# Editing a helical minibinder against an Mpv17-like protein

A phenylalanine flanked by leucine and valine side chains marks the largely helical site on the target, an Mpv17-like protein from Symbiodinium. The binder is a 63-residue miniprotein with two helices. All structures and outcomes here are computed, by predicting each complex and evaluating its interface, and none is measured.

Target sequence: MQGVSSLAFSFASSLRLSCSIEAALADLVVQVLIERREKLDKQRNFLFMGFGGLVQGGFQYFLWNVIFERIWPGRSKLASFCKLAATNFISDPFFLFPSFYVMKEAAKAQTTSEALAAAFTKYRANCVQDWMMSWMVWLPGHYVTYFWLPLHLRVPWVAVASFSYIGALSYVRGGSADQTNS

Starting binder: MKEEKLIEIFFYHFFAHFVKSYIYDKLVEENDENPEEAQKKAEKVFFPMDKELAKALKEFLND

In silico complex, binder last:
């Protein structure tokens, strides 16, 4: 029973491909239904698919189920709160969002140094907005998870919240959000 | 046309999450003393579902 509670808070390791699919699908929904593009930006879609699989499905899964589980074992309310606080105030600001910006700039840059400098500059400029966007999705999302939903509905609900989050990220940061006249 | 196909993929993706959640709960019940075995069985069932969905997305992108 101990492992079930951990999996109820995060994607199971068997769902890493599902994280990639969800991120790719969220970006496609934004490009097709919101941005109304006639030609799809496949490089952008591949970026989001890679971010979903490597960072969310890979790194965050490892962080949650190996590292955080070691620090705060079990599924008590206190342990779950500590894991959520560490995710929202440590992992997302210092690992998730920096990874997103590095991956985005690495696709454009000629050197690693250029990619890192651009990623830092853009993240520093955007970080408060990015944090608030993340918290606006996940704080209400987890309130519903913890107070309203039985265990078997929590994973589908987190998938809805995650889809909404990636969709917001794609809309705000995915395209030519930094379009300047060339 | 393209919008209808994307909406179909969207609904399939979220319907699959409900099915996976139900199957996983059943596998945990059946493997009460061995959570690693429940995980292995779940991966065997879930991977084909995700593979079908990934194939649908690939076909959508190539249109």
């Amino acid at each position: 029973m101990q492992g079930v509670s951990s999996l109820a808070f995060s994607f199971a390791s068997s769902l890493r491909l599902s994280c990639s699919i969800e991120a790719a699908l969220a970006d496609l929904v934004v490009q097709v239904l919101i941005e109304r593009r006639e030609k799809l930006d496949k490089q952008r879609n591949f970026l989001f698919m890679g971010f979903g699989g490597l960072v969310q499905g890979g790194f965050q899964y490892f962080l949650w189920n190996v590292i955080f589980e070691r620090i705060w074992p079990g599924r008590s309310k206190l342990a779950s709160f500590c894991k959520l606080a560490a995710t929202n105030f440590i992992s997302d600001p210092f690992f998730l969002f920096p990874s997103f910006y590095v991956m985005k700039e690495a696709a454009k840059a000629q050197t690693t140094s250029e990619a890192l400098a651009a990623a830092f500059t853009k993240y520093r400029a955007n970080c408060v907005q990015d944090w608030m966007m993340s918290w606006m999705v996940w704080l209400p999302g987890h309130y519903v998870t913890y107070f309203w939903l039985p265990l078997h509905l929590r994973v589908p609900w987190v998938a809805v919240a995650s889809f909404s989050y990636i969709g917001a990220l794609s809309y705000v940061r995915g395209g030519s959000a930094d379009q300047t006249n060339s | 046309m393209k919008e209808e196909k994307l909406i179909e993929i969207f609904f399939y993706h979220f319907f699959a999450h409900f099915v996976k959640s139900y199957i996983y709960d059943k596998l945990v019940e059946e493997n009460d003393e061995n959570p690693e075995e429940a995980q292995k069985k779940a991966e065997k069932v879930f991977f084909p579902m995700d593979k079908e969905l990934a194939k649908a997305l690939k076909e959508f992108l190539n249109d």

Residues belong to the binder unless identified as the target's.

## L6K/Y24H/V28L

Leu6, in the first helix, rests against target Leu28, Val29 and Val32, while Tyr24 and Val28 make no steady contact. Predicted affinity is far lower after the edits, and the candidate cannot be placed reliably. A charge in this nonpolar patch is a plausible cause, although L6K is not tested alone.

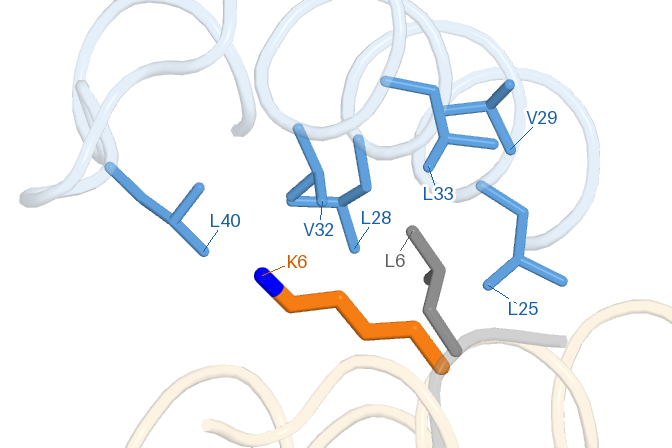
L6K near target Leu28, Val29 and Val32, with the old side chain gray, the new one orange and target residues blue. These views use one predicted model apiece and draw its polar contacts as dashes; the text goes by what most predictions agree on, which may be fewer bonds.

## F10K/F46L

Phe10 lies against target Phe163, and Phe46, in the second helix, grazes target Ser14. The pair is expected to reduce affinity sharply. No dependable complex emerges, perhaps because lysine is costly to bury among hydrophobic side chains.

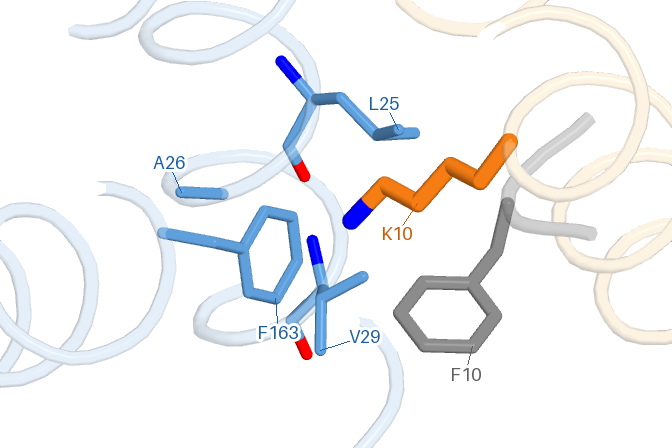
F10K, overlaid on the earlier design's pose, near target Leu25 and Phe163.

## A54M/F60L

Ala54 touches target Ile21, and Phe60 covers target Leu28 and Val32. Predicted affinity is essentially unchanged. Met54 reaches target Leu17, Ser20, Ile21 and Met49, whereas Leu60 makes only faint contact, so a gain and a loss may cancel.

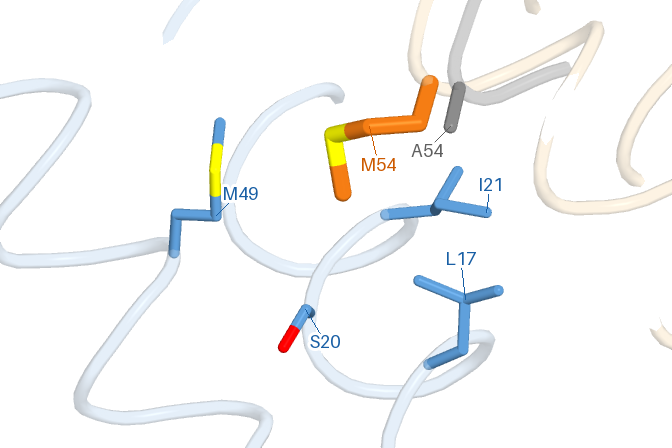
A54M among target Leu17, Ser20, Ile21 and Met49.

## L6Y/N62S

Leu6 occupies its nonpolar patch, and Asn62 brushes target Lys42. This candidate is predicted to bind more weakly. Tyr6 hydrogen-bonds to the backbone of target Leu25 but leaves target Val32, and Glu3 loses its salt bridge to target Arg36. The ring may be too bulky here.

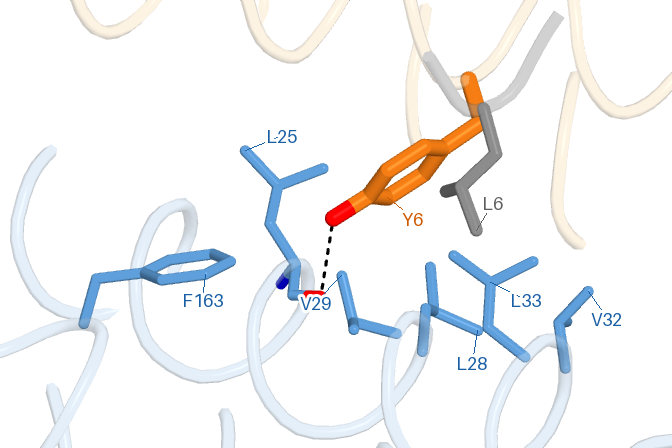
L6Y beside target Leu25, Leu28, Val29 and Val32.

## F10V/D25L/Q39F

Phe10 meets target Phe163, Asp25 meets target His152, and Gln39 skims target Ala12. The predicted effect is neutral, and the starting design is retained. Val10 contacts target Leu25 as well as Phe163, binder Leu25 stays against target His152, and Phe39 finds no steady partner. Reduced packing around target Ile21 may offset any gain.

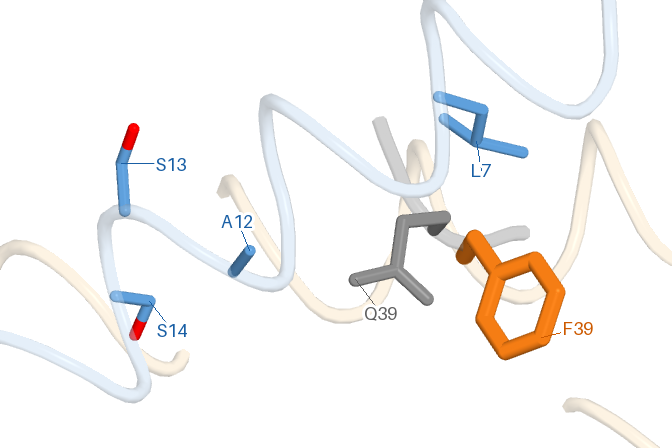
Q39F near target Leu7, Ala12, Ser13 and Ser14.

## E3A/I9L/E43K

Glu3 touches target Leu33 and pairs with target Arg36, Ile9 grazes target Leu25, and Glu43 hydrogen-bonds to target Ser13 and Ser14. The edits are predicted to impair binding. All three replacements make only marginal contact, and the loss of the glutamates' polar interactions is a likely reason.

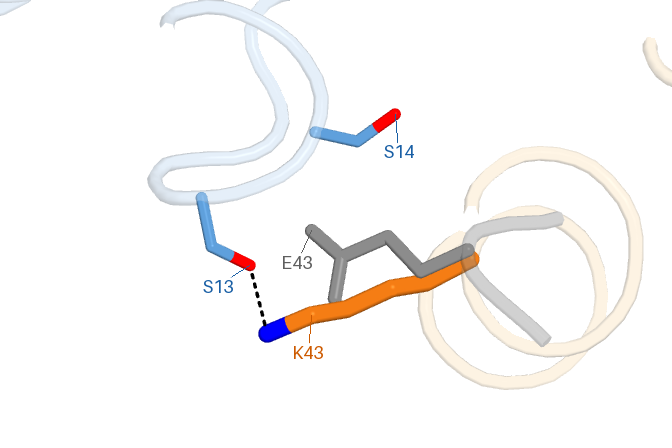
E43K beside target Ser13 and Ser14.

## F14M/K20R/F46H

Phe14 sits on target Ala159, Val160 and Phe163, while Lys20 and Phe46 lightly touch target Ser18 and Ser14, respectively. Predicted affinity is much lower, with no reliable arrangement of the two chains. Flexible methionine may be a poor substitute for the flat ring, though the other edits could contribute.

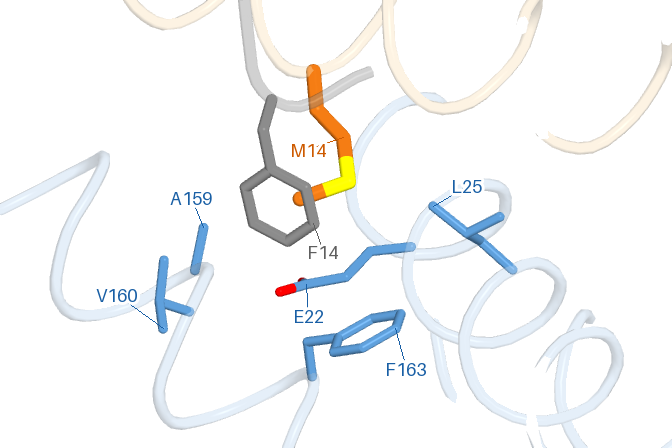
F14M facing target Ala159, Val160 and Phe163.

## K2R/F10V

Lys2, in the N-terminal loop, has no steady partner, and Phe10 contacts target Phe163. The pair is expected to enhance affinity, making this the best design so far. Arg2 lies on target Val32 and hydrogen-bonds to the backbone of target Arg37 and Glu38. Val10 spans target Leu25 and Phe163, and His13 gains a hydrogen bond to target Glu22. Arginine's reach, valine's compactness or both may help.

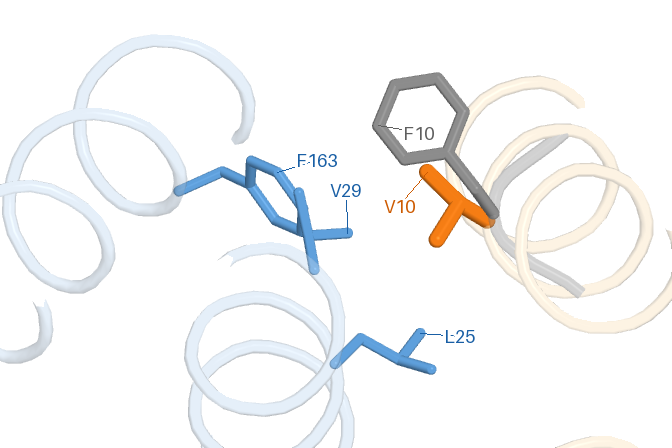
F10V near target Leu25, Val29 and Phe163.

## L53K/L57E

With K2R/F10V carried forward, Leu53 rests on target Ile21 and Leu57 on target Ala24. The predicted effect of replacing them is strongly negative. Lys53 keeps its contact and hydrogen-bonds to target Ser18, while Glu57 lies against target Leu25. New hydrogen bonds probably cannot repay the cost of stripping water from charges on this oily surface.

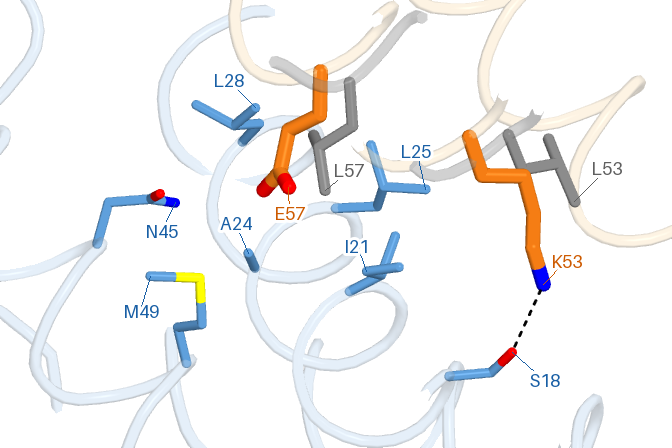
L53K/L57E along target Ser18, Ile21, Ala24 and Leu25.

## L6T/E36V/E43Q

Leu6 contacts target Leu28, Val29 and Val32, Glu36 has no steady partner, and Glu43 now only brushes target Ser14. The candidate is predicted to bind far more weakly. Thr6 loses target Val32, while Val36 and Gln43 remain peripheral. Threonine seems too short and polar for this patch.

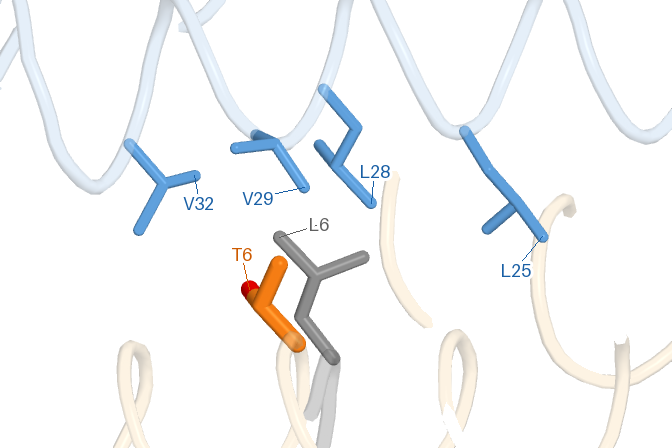
L6T beside target Leu28, Val29 and Val32.

## D25L/K40A

Asp25 now grazes target His152, and Lys40 makes no lasting contact. Predicted affinity stays about level, so neither edit is kept. The new leucine settles against target His152, apparently to little benefit, and Ala40 remains unengaged.

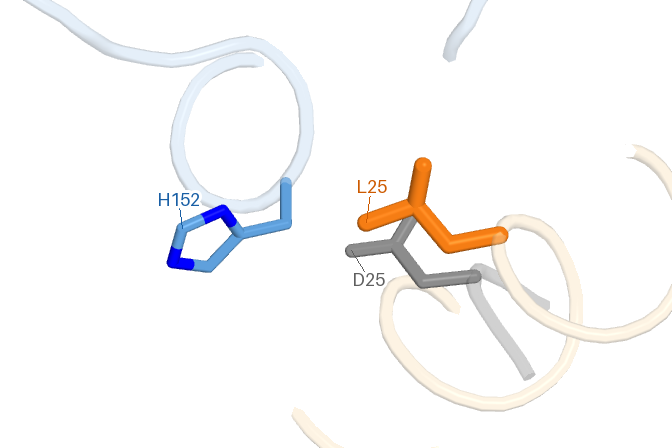
D25L next to target His152.

## R2K/I9L

Arg2 holds target Val32, Arg37 and Glu38, and Ile9 now lies on target Leu25. Little change in affinity is expected from these edits. Leu9 preserves its contact, while Lys2 gives up the backbone hydrogen bonds, suggesting that they matter little.

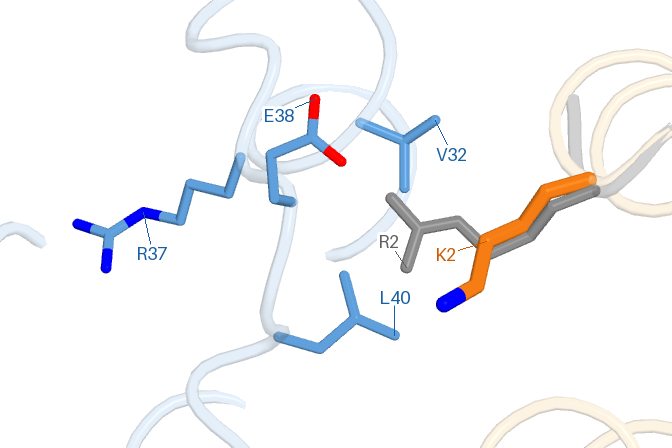
R2K near target Val32, Arg37, Glu38 and Leu40.

## R2K/L61I

Arg2 starts with the same partners, while Leu61 touches target Leu28 and hydrogen-bonds through its backbone to target Lys42. The predicted effect is again neutral. Ile61 lies against both residues without that bond, and Lys2 makes only glancing contact. This second tolerated reversal suggests that arginine alone does not explain the earlier gain.

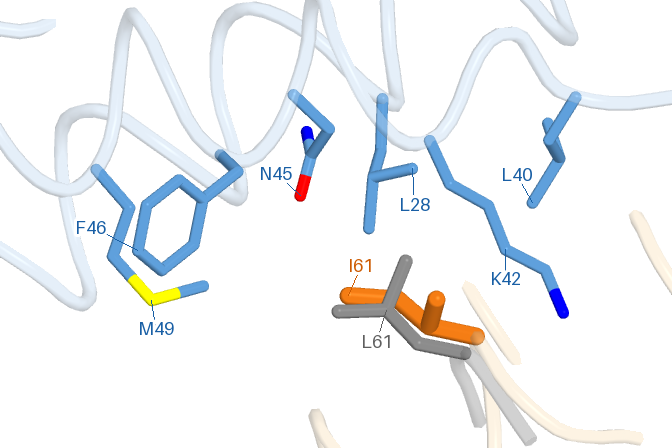
L61I near target Leu28, Lys42 and Asn45.

## E43K/F60Q/L61M

Glu43 skims target Ser14, and Phe60 and Leu61 share target Leu28. Together the edits are expected to reduce affinity. Lys43 only brushes target Ser10, Gln60 stays on target Leu28, and Met61 spreads to target Leu40, Lys42 and Asn45. A polar amide against leucine may be responsible, as may the loss of the bond between His13 and target Glu22.

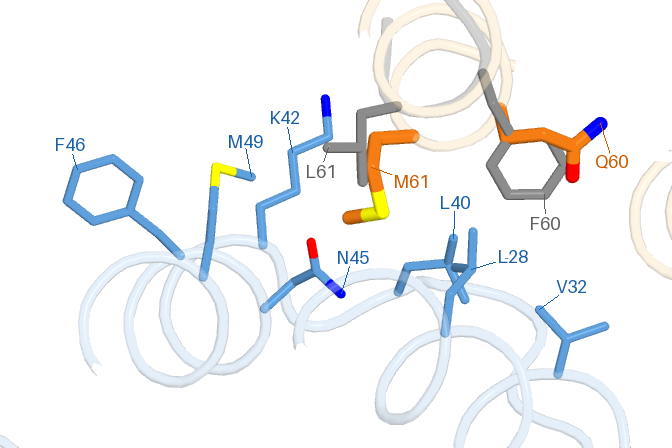
F60Q/L61M around target Leu28, Leu40, Lys42 and Asn45.

## F14Y/F46V/K51R

Phe14 covers target Ala159, Val160 and Phe163, while Phe46 and Lys51 graze target Ser14 and Leu17, respectively. Predicted affinity is lower. Tyr14 keeps its partners and hydrogen-bonds to the backbone of target Ala159, while Val46 and Arg51 stay peripheral. Accommodating the hydroxyl may shift the helix, since Val10 leaves target Leu25 and His13 loses its bond to target Glu22.

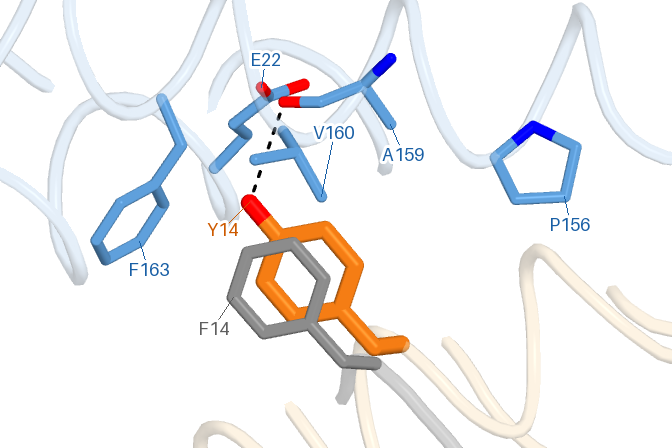
F14Y against target Ala159, Val160 and Phe163.

## D25K/E43D/D50H

Asp25 and Glu43 lightly touch target His152 and Ser14, respectively, while Asp50 hydrogen-bonds to target Ser14 and contacts target Leu17. The edits are predicted to improve binding, and all are carried forward. His50 lies across target Leu17, Ser18 and Ile21, and both it and His17 hydrogen-bond to that serine. Lys25 rests on target His152, and Asp43 remains marginal. Histidine plausibly suits this mixed polar and nonpolar surface, although its contribution is not isolated.

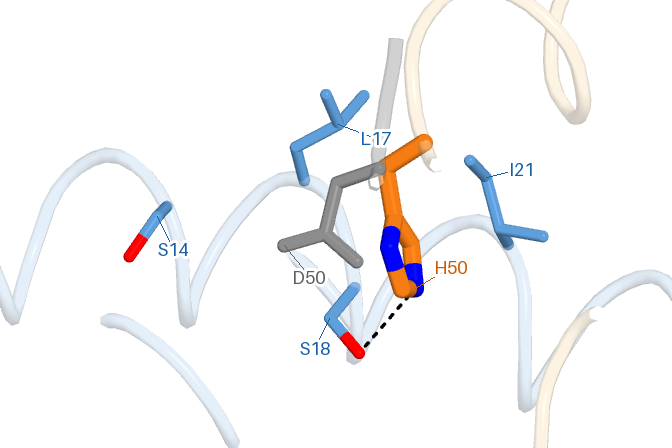
D50H among target Ser14, Leu17, Ser18 and Ile21.

## S21N/K25R/E36I

Ser21 hydrogen-bonds to the backbone of target His152, Lys25 leans on the same residue, and Glu36 now touches target Gly3 and Leu7. The candidate is predicted to bind more weakly than the best design so far. Asn21 contacts target His152 and Pro156 without the hydrogen bond, Arg25 keeps its partner, and Ile36 retains only target Leu7. Crowding at position 21, or reduced packing near the target's N-terminus, may account for this.

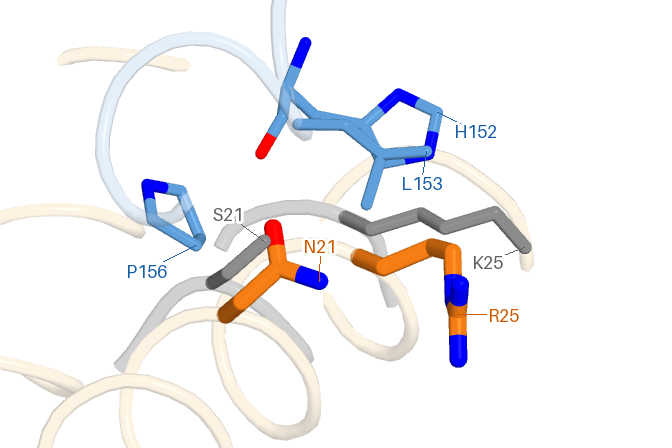
S21N/K25R near target His152, Leu153 and Pro156.

## I9L/S21A/K51Q

Ile9 contacts target Leu25, Ser21 bonds to target His152, and Lys51 brushes target Leu17. Predicted affinity is higher, and the edits are kept. Ala21 trades the hydrogen bond for contact with target Pro156, Leu9 and Gln51 keep the same partners, and Lys40 reaches target Leu7. A small methyl group may suit the proline ring, but the gain belongs to the three edits jointly.

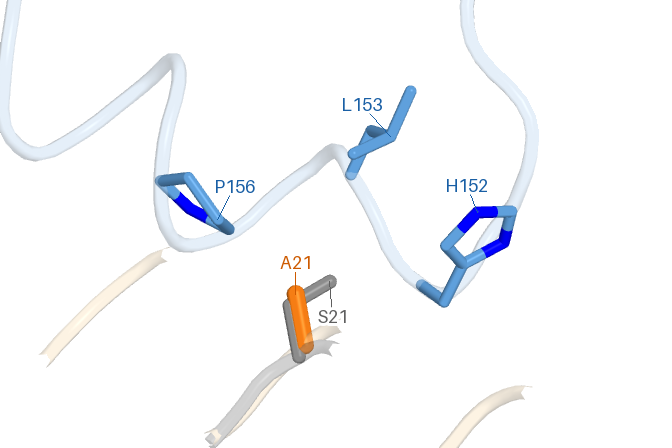
S21A beside target His152, Leu153 and Pro156.

## The resulting design

The best design overall carries K2R/I9L/F10V/S21A/D25K/E43D/D50H/K51Q. It is predicted to bind far more tightly than the starting design, and its interface is modelled with confidence.

Final binder: MREEKLIELVFYHFFAHFVKAYIYKKLVEENDENPEEAQKKADKVFFPMHQELAKALKEFLND

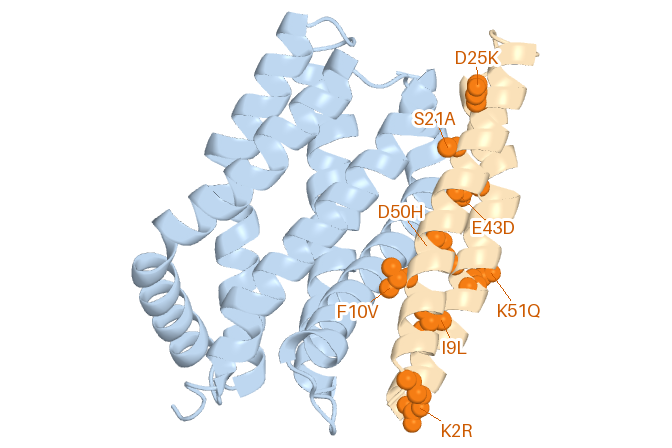
The whole final complex, with the target pale blue, the binder pale orange and side chains that differ from the start as orange spheres.

## What the predictions favor

The predictions favor a hydrophobic core with closely matched side-chain sizes, although every candidate combines edits, so preferences at single positions are inferences. On the first helix, they favor leucine at position 6 against target Leu28, Val29 and Val32, a nonpolar residue such as valine at 10, and phenylalanine at 14 against target Ala159, Val160 and Phe163. On the second, they favor nonpolar residues at 53 and 57, near target Ile21 and Ala24, and at 60 and 61, against target Leu28.

Around this core, the favored design places His13 by target Glu22, His17 and His50 by target Ser18, and a small alanine at 21 by target Pro156. Positions 2, 9 and 25 appear tolerant. The predictions argue against charged or polar residues in the core, and against methionine or tyrosine in place of Phe14. An added hydrogen bond does not by itself raise predicted affinity, particularly when nearby packing is lost.